Biochemist: The target is the sulfur relay protein TusB from Gammaproteobacteria: MSTLHIVNKPRQAMELCIRAVASGDTVLLIEDAVYELMSSAQRLNVLPGGCSVCVMDMDAKARGVEVSAPFEVIDYNRFVSLCVDDDKILSWF

The starting nanobody, numbered sequentially along its chain, is: QLQLVESGGGLVQAGGSMRLSCAASRNTFNSVVGWHRQAPGKQRELVAKIALDLRSIADSVKGRFTISRDNTKNTVYLQMNSLKVEDTAVYYCAAFDLRSLGQYWGQGTQVTVSS

In silico complex, binder last:
């Protein structure tokens, strides 16, 4: 069982998400949540090993946020694929 | 708001077939629509999802169940073949709106497979 966690706001929404993430899950940052990548993505460092962090390309570009390893930049088609492939989808806002 | 109404459930003998329908109150082009089921005393589990032309089928029903969509009727179907007693459950339609991130559930339809 795998969960896709979609986070669209930084700080509190991200903190709540982090408490629910398990190994094998995917975290997707969209909208303002892409700002979590600033300041060396410090809040994301506590995520369990074996989870993936994805970032919506259009949201990062619109906000001038650079995305680097280990974070994966994804487009809309990849977003749809994640939503179809994961067992559960949870939204944090 | 998106409303989902399941239909087509009922009693069927093992080895039989049944088709469930999930009628949506508006088009679901921008949604992932899926079927989940919950057997007595068990957790709800994913059965199948469809978005555009992408499909995902749970391993436990692969080869027996098929998901399809009729956009002219705003309806998603679950075709269930070679039914087994362990397929007995309440089947729920769910949709995840890709734009609003809203998640919507139907009220469920009972499927009972007798031996």
């Amino acid at each position: 069982m795998s969960t896709l966690h979609i986070v669209n706001k930084p700080r509190q929404a991200m903190e709540l998400c982090i408490r629910a993430v398990a190994s094998g899950d995917t975290v997707l940052l969209i909208e303002d949540a892409v700002y979590e990548l600033m300041s060396s993505a410090q809040r994301l460092n506590v995520l369990p090993g074996g989870c993936s962090v994805c970032v919506m390309d259009m949201d990062a570009k619109a906000r001038g946020v650079e995305v680097s390893a280990p974070f994966e930049v994804i487009d809309y088609n990849r977003f749809v694929s994640l939503c179809v492939d994961d067992d559960k989808i949870l939204s944090w806002f | 708001q998106l409303q989902l109404v399941e239909s087509g459930g009922g009693l069927v003998q093992a080895g039989g077939s049944m088709r469930l329908s999930c009628a949506a109150s508006r088009n679901t082009f921008n949604s992932v629509v899926g079927w989940h089921r919950q057997a007595p005393g068990k957790q709800r589990e994913l059965v199948a999802k469809i978005a555009l032309d992408l499909r995902s089928i749970a391993d436990s029903v692969k080869g027996r169940f098929t998901i399809s969509r009729d956009n002219t009727k705003n309806t998603v179907y679950l075709q269930m073949n070679s039914l087994k007693v362990e397929d007995t459950a309440v089947y729920y339609c769910a949709a995840f709106d890709l734009r609003s991130l809203g998640q919507y559930w139907g009220q469920g339809t009972q499927v009972t497979v007798s031996s």

Structural biologist: Every structure and every effect on binding discussed here is computed rather than measured.

Biochemist: What does I57Y/S100T/Q103E do to the nanobody?

Structural biologist: It is predicted to be neutral, so the starting sequence remains the working design. Binder positions 57 in CDR2 and 100 in CDR3 make no lasting target contact before or after, and 103 only grazes target I89 as either glutamine or glutamate. Elsewhere, binder S56 gains a hydrogen bond to the backbone of target V84, while binder V32 and F96 lose their packing against target V84 and C83, respectively.

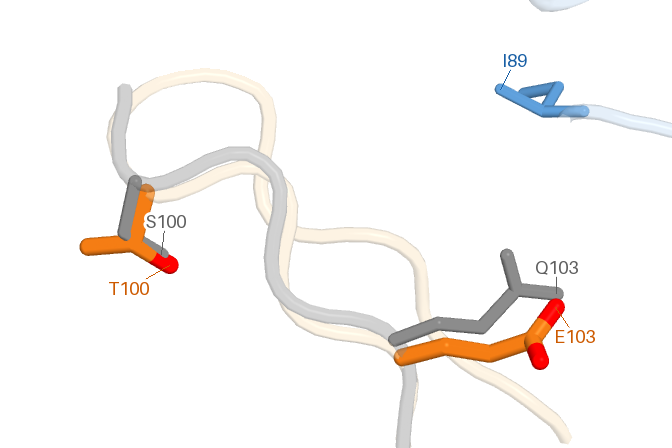
Binder edits Q103E and S100T with target I89, showing old side chains in gray, new ones in orange and the target in blue. Dashes in these pictures mark polar contacts in a single prediction; the discussion ignores those that don't recur across predictions.

Biochemist: How does V32I/K49N/L98M fare?

Structural biologist: It underperforms badly in silico and is dropped. In CDR1, I32 keeps valine's contacts with target C83 and V84. In CDR2, K49 hydrogen-bonds to the target backbone at C83 and D86, whereas the shorter asparagine bonds at C83 and V84. In CDR3, M98 adds target Y76 and V80 to leucine's F79 and C83. These contacts don't explain such a large loss, and no single edit can be blamed.

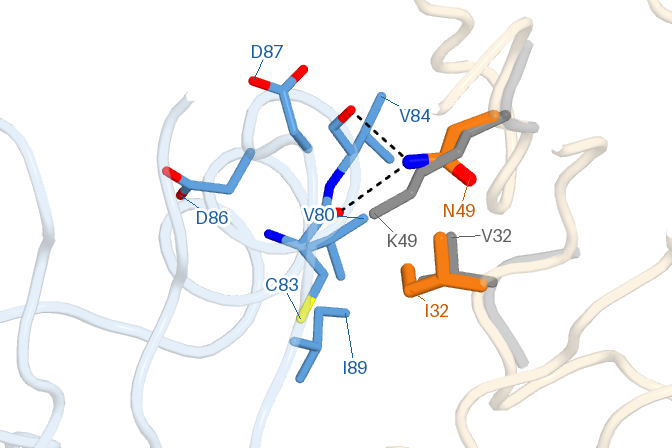
Binder edits K49N and V32I near target V80, C83, V84 and D86.

Biochemist: And A51G/R55I/S100T?

Structural biologist: The predicted effect is positive, and all three edits enter the working design. In CDR2, position 51 still only brushes target V80 and V84, and 55 brushes V84, while binder position 100 stays free of steady contact. Binder L98 gains packing against target V80, which may reflect a small resettling, but I can't credit any one edit.

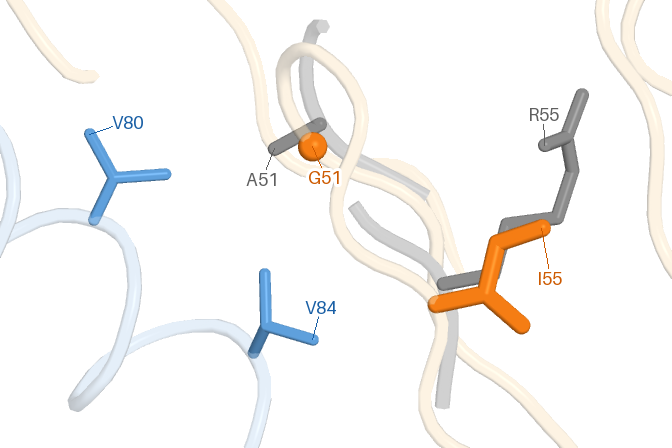
Binder edits A51G and R55I beside target V80 and V84.

Biochemist: What happens with L52G in CDR2?

Structural biologist: It is predicted to strengthen binding and is carried forward. The leucine rests against target V80, which glycine hardly reaches. In exchange, binder N30 gains a hydrogen bond to target Y76, binder L98 meets that same tyrosine, and binder L101 recovers its starting contact with target I30. Removing bulk may let the other loops settle closer.

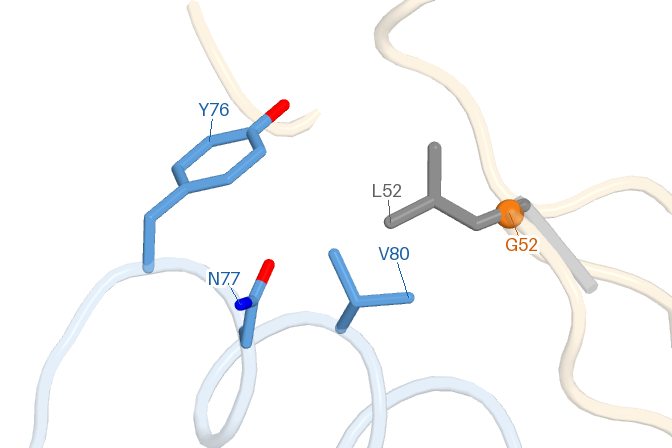
Binder edit L52G with target Y76, N77 and V80.

Biochemist: What about F29D in CDR1?

Structural biologist: Predicted binding is essentially unchanged, and the working design keeps F29. Neither the aromatic ring nor the acid has a stable target contact, which probably explains why so drastic a chemical change matters so little.

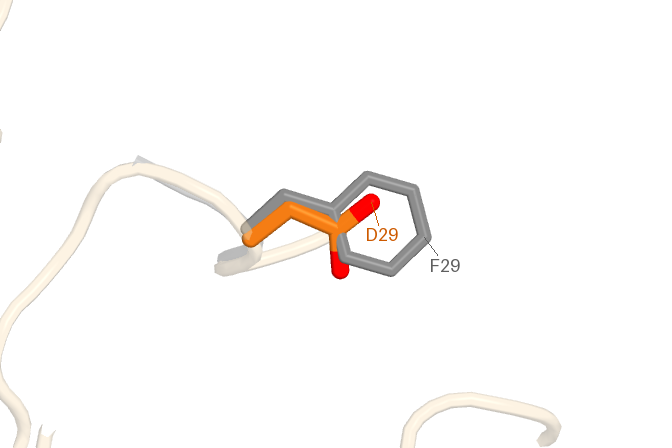
Binder edit F29D, with no target residue close enough to draw.

Biochemist: How does K49F compare?

Structural biologist: It is predicted to be strongly deleterious, so K49 stays. The lysine lies against target V84 and hydrogen-bonds to the backbone of target C83 and D86. Phenylalanine's side chain cannot donate those bonds, which is a plausible cause, but this design has no reliable placement on the target, so its contacts are unknown.

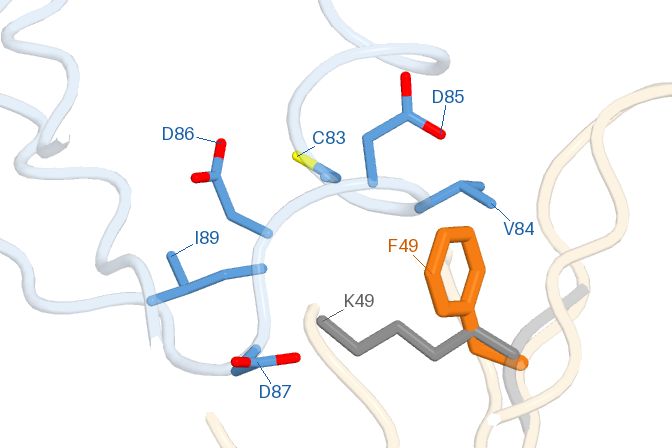
Binder edit K49F laid onto the earlier design's pose, near target C83, V84 and D86.

Biochemist: What does N30V do in CDR1?

Structural biologist: The predicted effect is negative, and the edit is not kept. Valine makes nonpolar contact with target Y76 but gives up asparagine's hydrogen bond to it. That packing seems an inadequate substitute for the polar interaction.

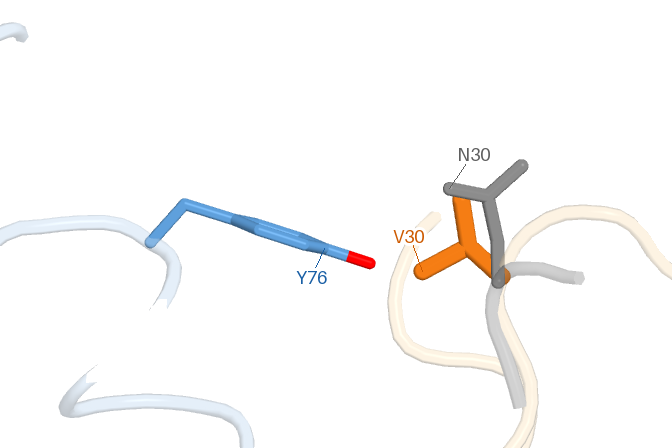
Binder edit N30V beside target Y76.

Biochemist: And N30I?

Structural biologist: It also underperforms the working design in silico, so N30 remains. Isoleucine loses the hydrogen bond and, despite being larger than valine, only skims target Y76. Both designs suggest that this tyrosine is better served by a polar partner here.

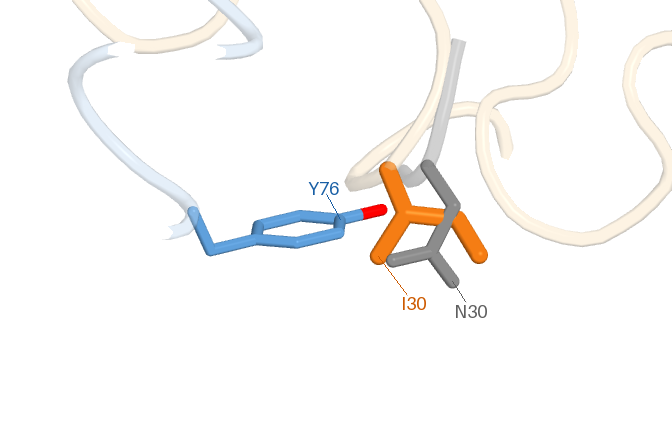
Binder edit N30I beside target Y76.

Biochemist: What is the result of F96S in CDR3?

Structural biologist: It is predicted to weaken binding greatly and is rejected. The phenylalanine covers a hydrophobic patch formed by target I6, C83 and I89, whereas the small, polar serine just reaches I89. Binder L98 also loses target Y76, and binder L101 loses target I30, so the ring may support its loop too. A new hydrogen bond from binder Q103 to the backbone of target I89 apparently cannot compensate.

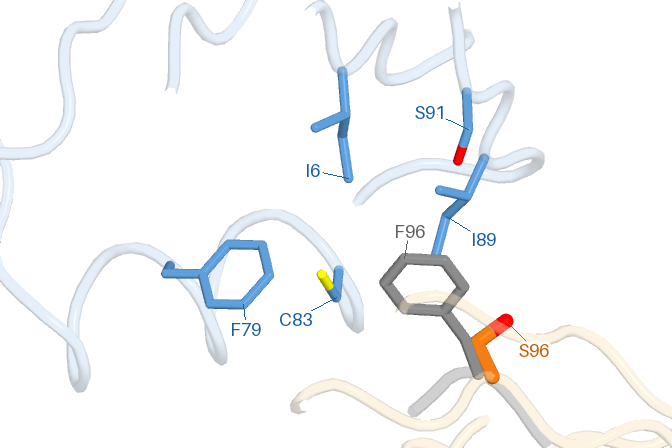
Binder edit F96S with target I6, F79, C83, I89 and S91.

Biochemist: How about N30Q/G52S/L101Q?

Structural biologist: The predicted effect is strongly negative, and none of them is adopted. Binder Q30 loses the hydrogen bond to target Y76, while S52, like glycine, scarcely meets target V80. In CDR3, Q101 keeps leucine's contact with target I6 but loses target I30. A polar amide seems ill suited to those isoleucines, though the edits' effects can't be separated.

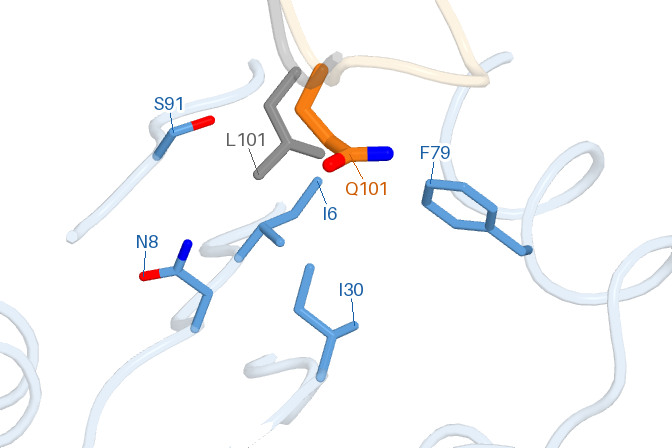
Binder edit L101Q with target I6, N8, I30, F79 and S91.

Biochemist: What does V32F give?

Structural biologist: That design underperforms by a wide margin in silico, so V32 stays. Valine fits against target C83 and V84, whereas the phenylalanine design cannot be positioned with confidence. My inference is that the ring is too large for the space beside this helix.

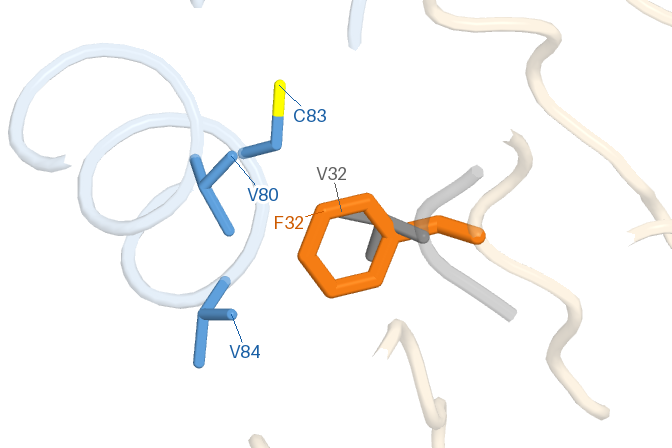
Binder edit V32F near target V80, C83 and V84.

Biochemist: And L54I in CDR2?

Structural biologist: It is predicted to be neutral, and the working design retains L54. Both side chains lie against target S81 and V84, so this spot appears to accept either branching pattern in a hydrophobic residue of that size.

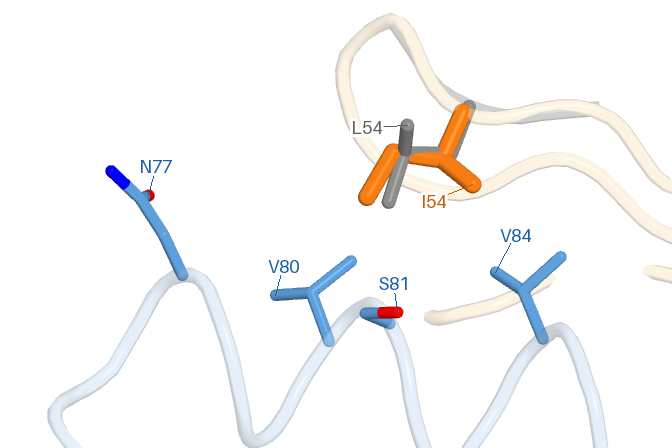
Binder edit L54I with target N77, V80, S81 and V84.

Biochemist: What happens with G51D/L54I/L101I?

Structural biologist: The combination is predicted to be highly deleterious and is set aside. No dependable binding arrangement emerges, so there are no new contacts to read. Since L54I alone is neutral, suspicion falls on the others. Binder D51 would put a charge near the nonpolar target V80 and V84, and binder I101 would reshape the contact with target I6 and I30. Either or both could be responsible.

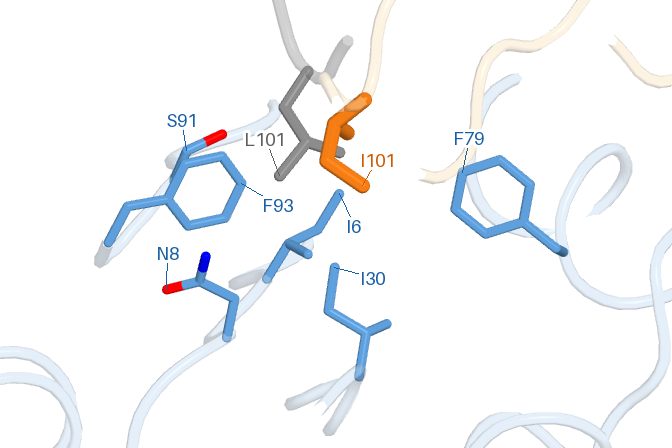
Binder edit L101I with target I6, N8, I30, F79, S91 and F93.

Biochemist: How does S56W in CDR2 do?

Structural biologist: It is predicted to weaken binding sharply, so S56 is retained. Serine sits snugly against target V84, while tryptophan makes only glancing contact with target V84 and D87. Binder K49 gains a hydrogen bond to the backbone of target V84, but the indole probably cannot fit where serine does.

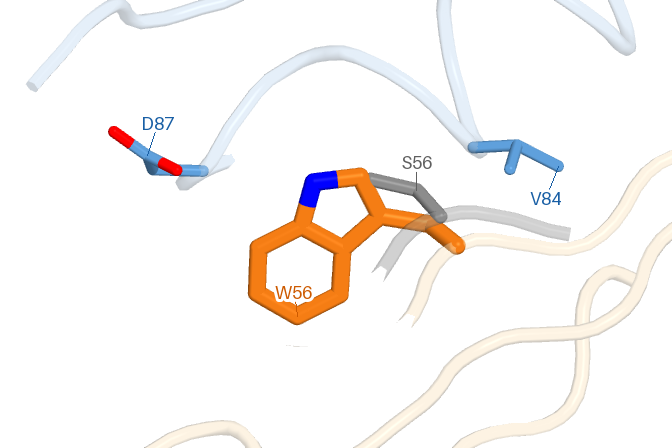
Binder edit S56W beside target V84 and D87.

Biochemist: What about G102L in CDR3?

Structural biologist: It is predicted to be beneficial and joins the working design. Glycine has no persistent target contact, whereas leucine leans on target F93. Neighbouring binder L101 also gains contacts with target N8 and F93, plus a backbone hydrogen bond to target S91. A hydrophobic partner for the F93 ring may help seat this stretch of the loop against the target.

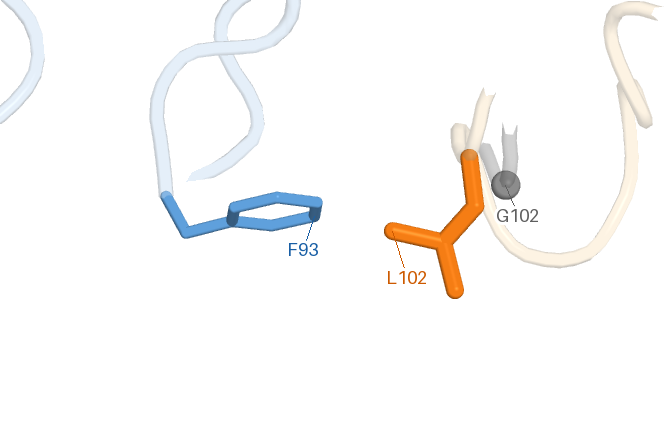
Binder edit G102L beside target F93.

Biochemist: What does L101K do in that background?

Structural biologist: Its predicted effect is large and negative, so it is discarded. Leucine contacts target I6, N8, I30 and F93 and makes the backbone hydrogen bond to S91. Lysine keeps I30 and F93 and adds target F79, but loses the rest, and binder L102 comes away from F93. A charged tip is probably a poor match for this mostly nonpolar site.

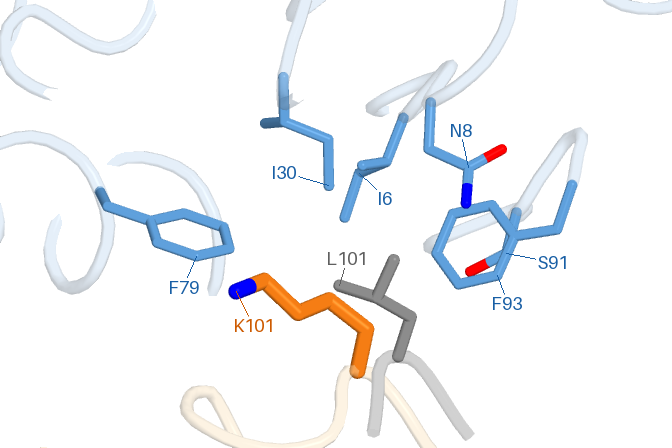
Binder edit L101K among target I6, N8, I30, F79, S91 and F93.

Biochemist: And L101N?

Structural biologist: This design underperforms severely in silico too, leaving L101 in place. Asparagine preserves the backbone hydrogen bond to target S91 but none of leucine's packing. That suggests the bond alone is insufficient, and that the hydrophobic side chain does much of the work.

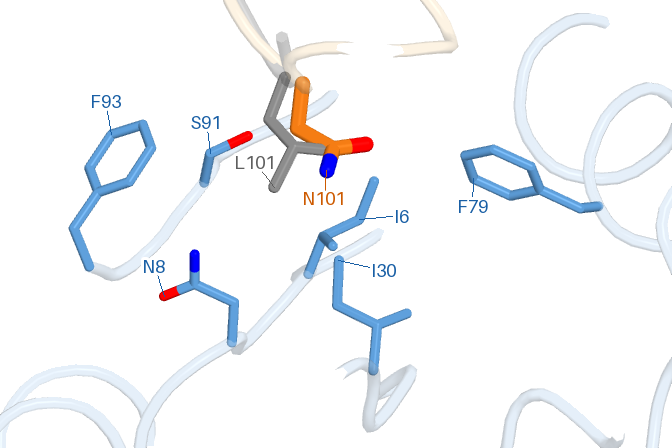
Binder edit L101N among target I6, N8, I30, F79, S91 and F93.

Biochemist: How does V32A fare?

Structural biologist: It is predicted to weaken binding, and V32 is kept. Alanine still meets target C83 but no longer reaches V84. Taken with the larger loss for phenylalanine, this suggests a space that valine fills about fully.

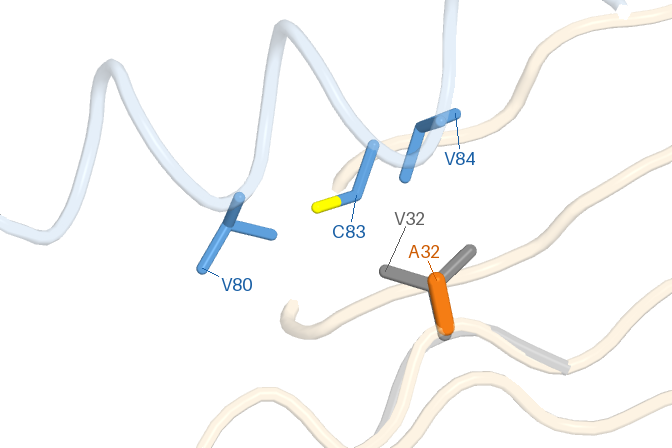
Binder edit V32A near target V80, C83 and V84.

Biochemist: Which design is best overall?

Structural biologist: The working design carrying A51G/L52G/R55I/S100T/G102L, which far outperforms the starting nanobody in silico and has a confidently predicted interface. Its sequence is: QLQLVESGGGLVQAGGSMRLSCAASRNTFNSVVGWHRQAPGKQRELVAKIGGDLISIADSVKGRFTISRDNTKNTVYLQMNSLKVEDTAVYYCAAFDLRTLLQYWGQGTQVTVSS

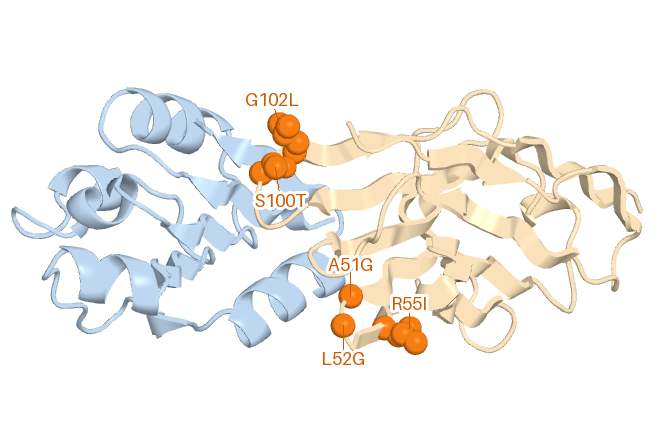
The whole final complex, with the target in pale blue, the binder in pale orange and side chains that differ from the start as orange spheres.

Biochemist: What does this target want from a binder?

Structural biologist: The predictions favor a hydrophobic CDR3 spanning the target's helix and strands. That means an aromatic F96 against target I6, C83 and I89, L98 along target Y76, F79, V80 and C83, L101 among target I6, N8, I30 and F93, and L102 on F93. They also favor well-placed hydrogen bonds, with binder K49 reaching the backbone of target C83 and D86, binder N30 reaching target Y76, and a backbone bond joining binder L101 to target S91.

Around target V80 and V84, size appears decisive. The favored binder has valine at 32, a small serine at 56, leucine or isoleucine at 54, and glycine rather than leucine at 52. The predictions argue against aromatic bulk at binder positions 32, 49 and 56, shrinking 32 or 96, nonpolar replacements at 30, and polar or charged side chains at 101.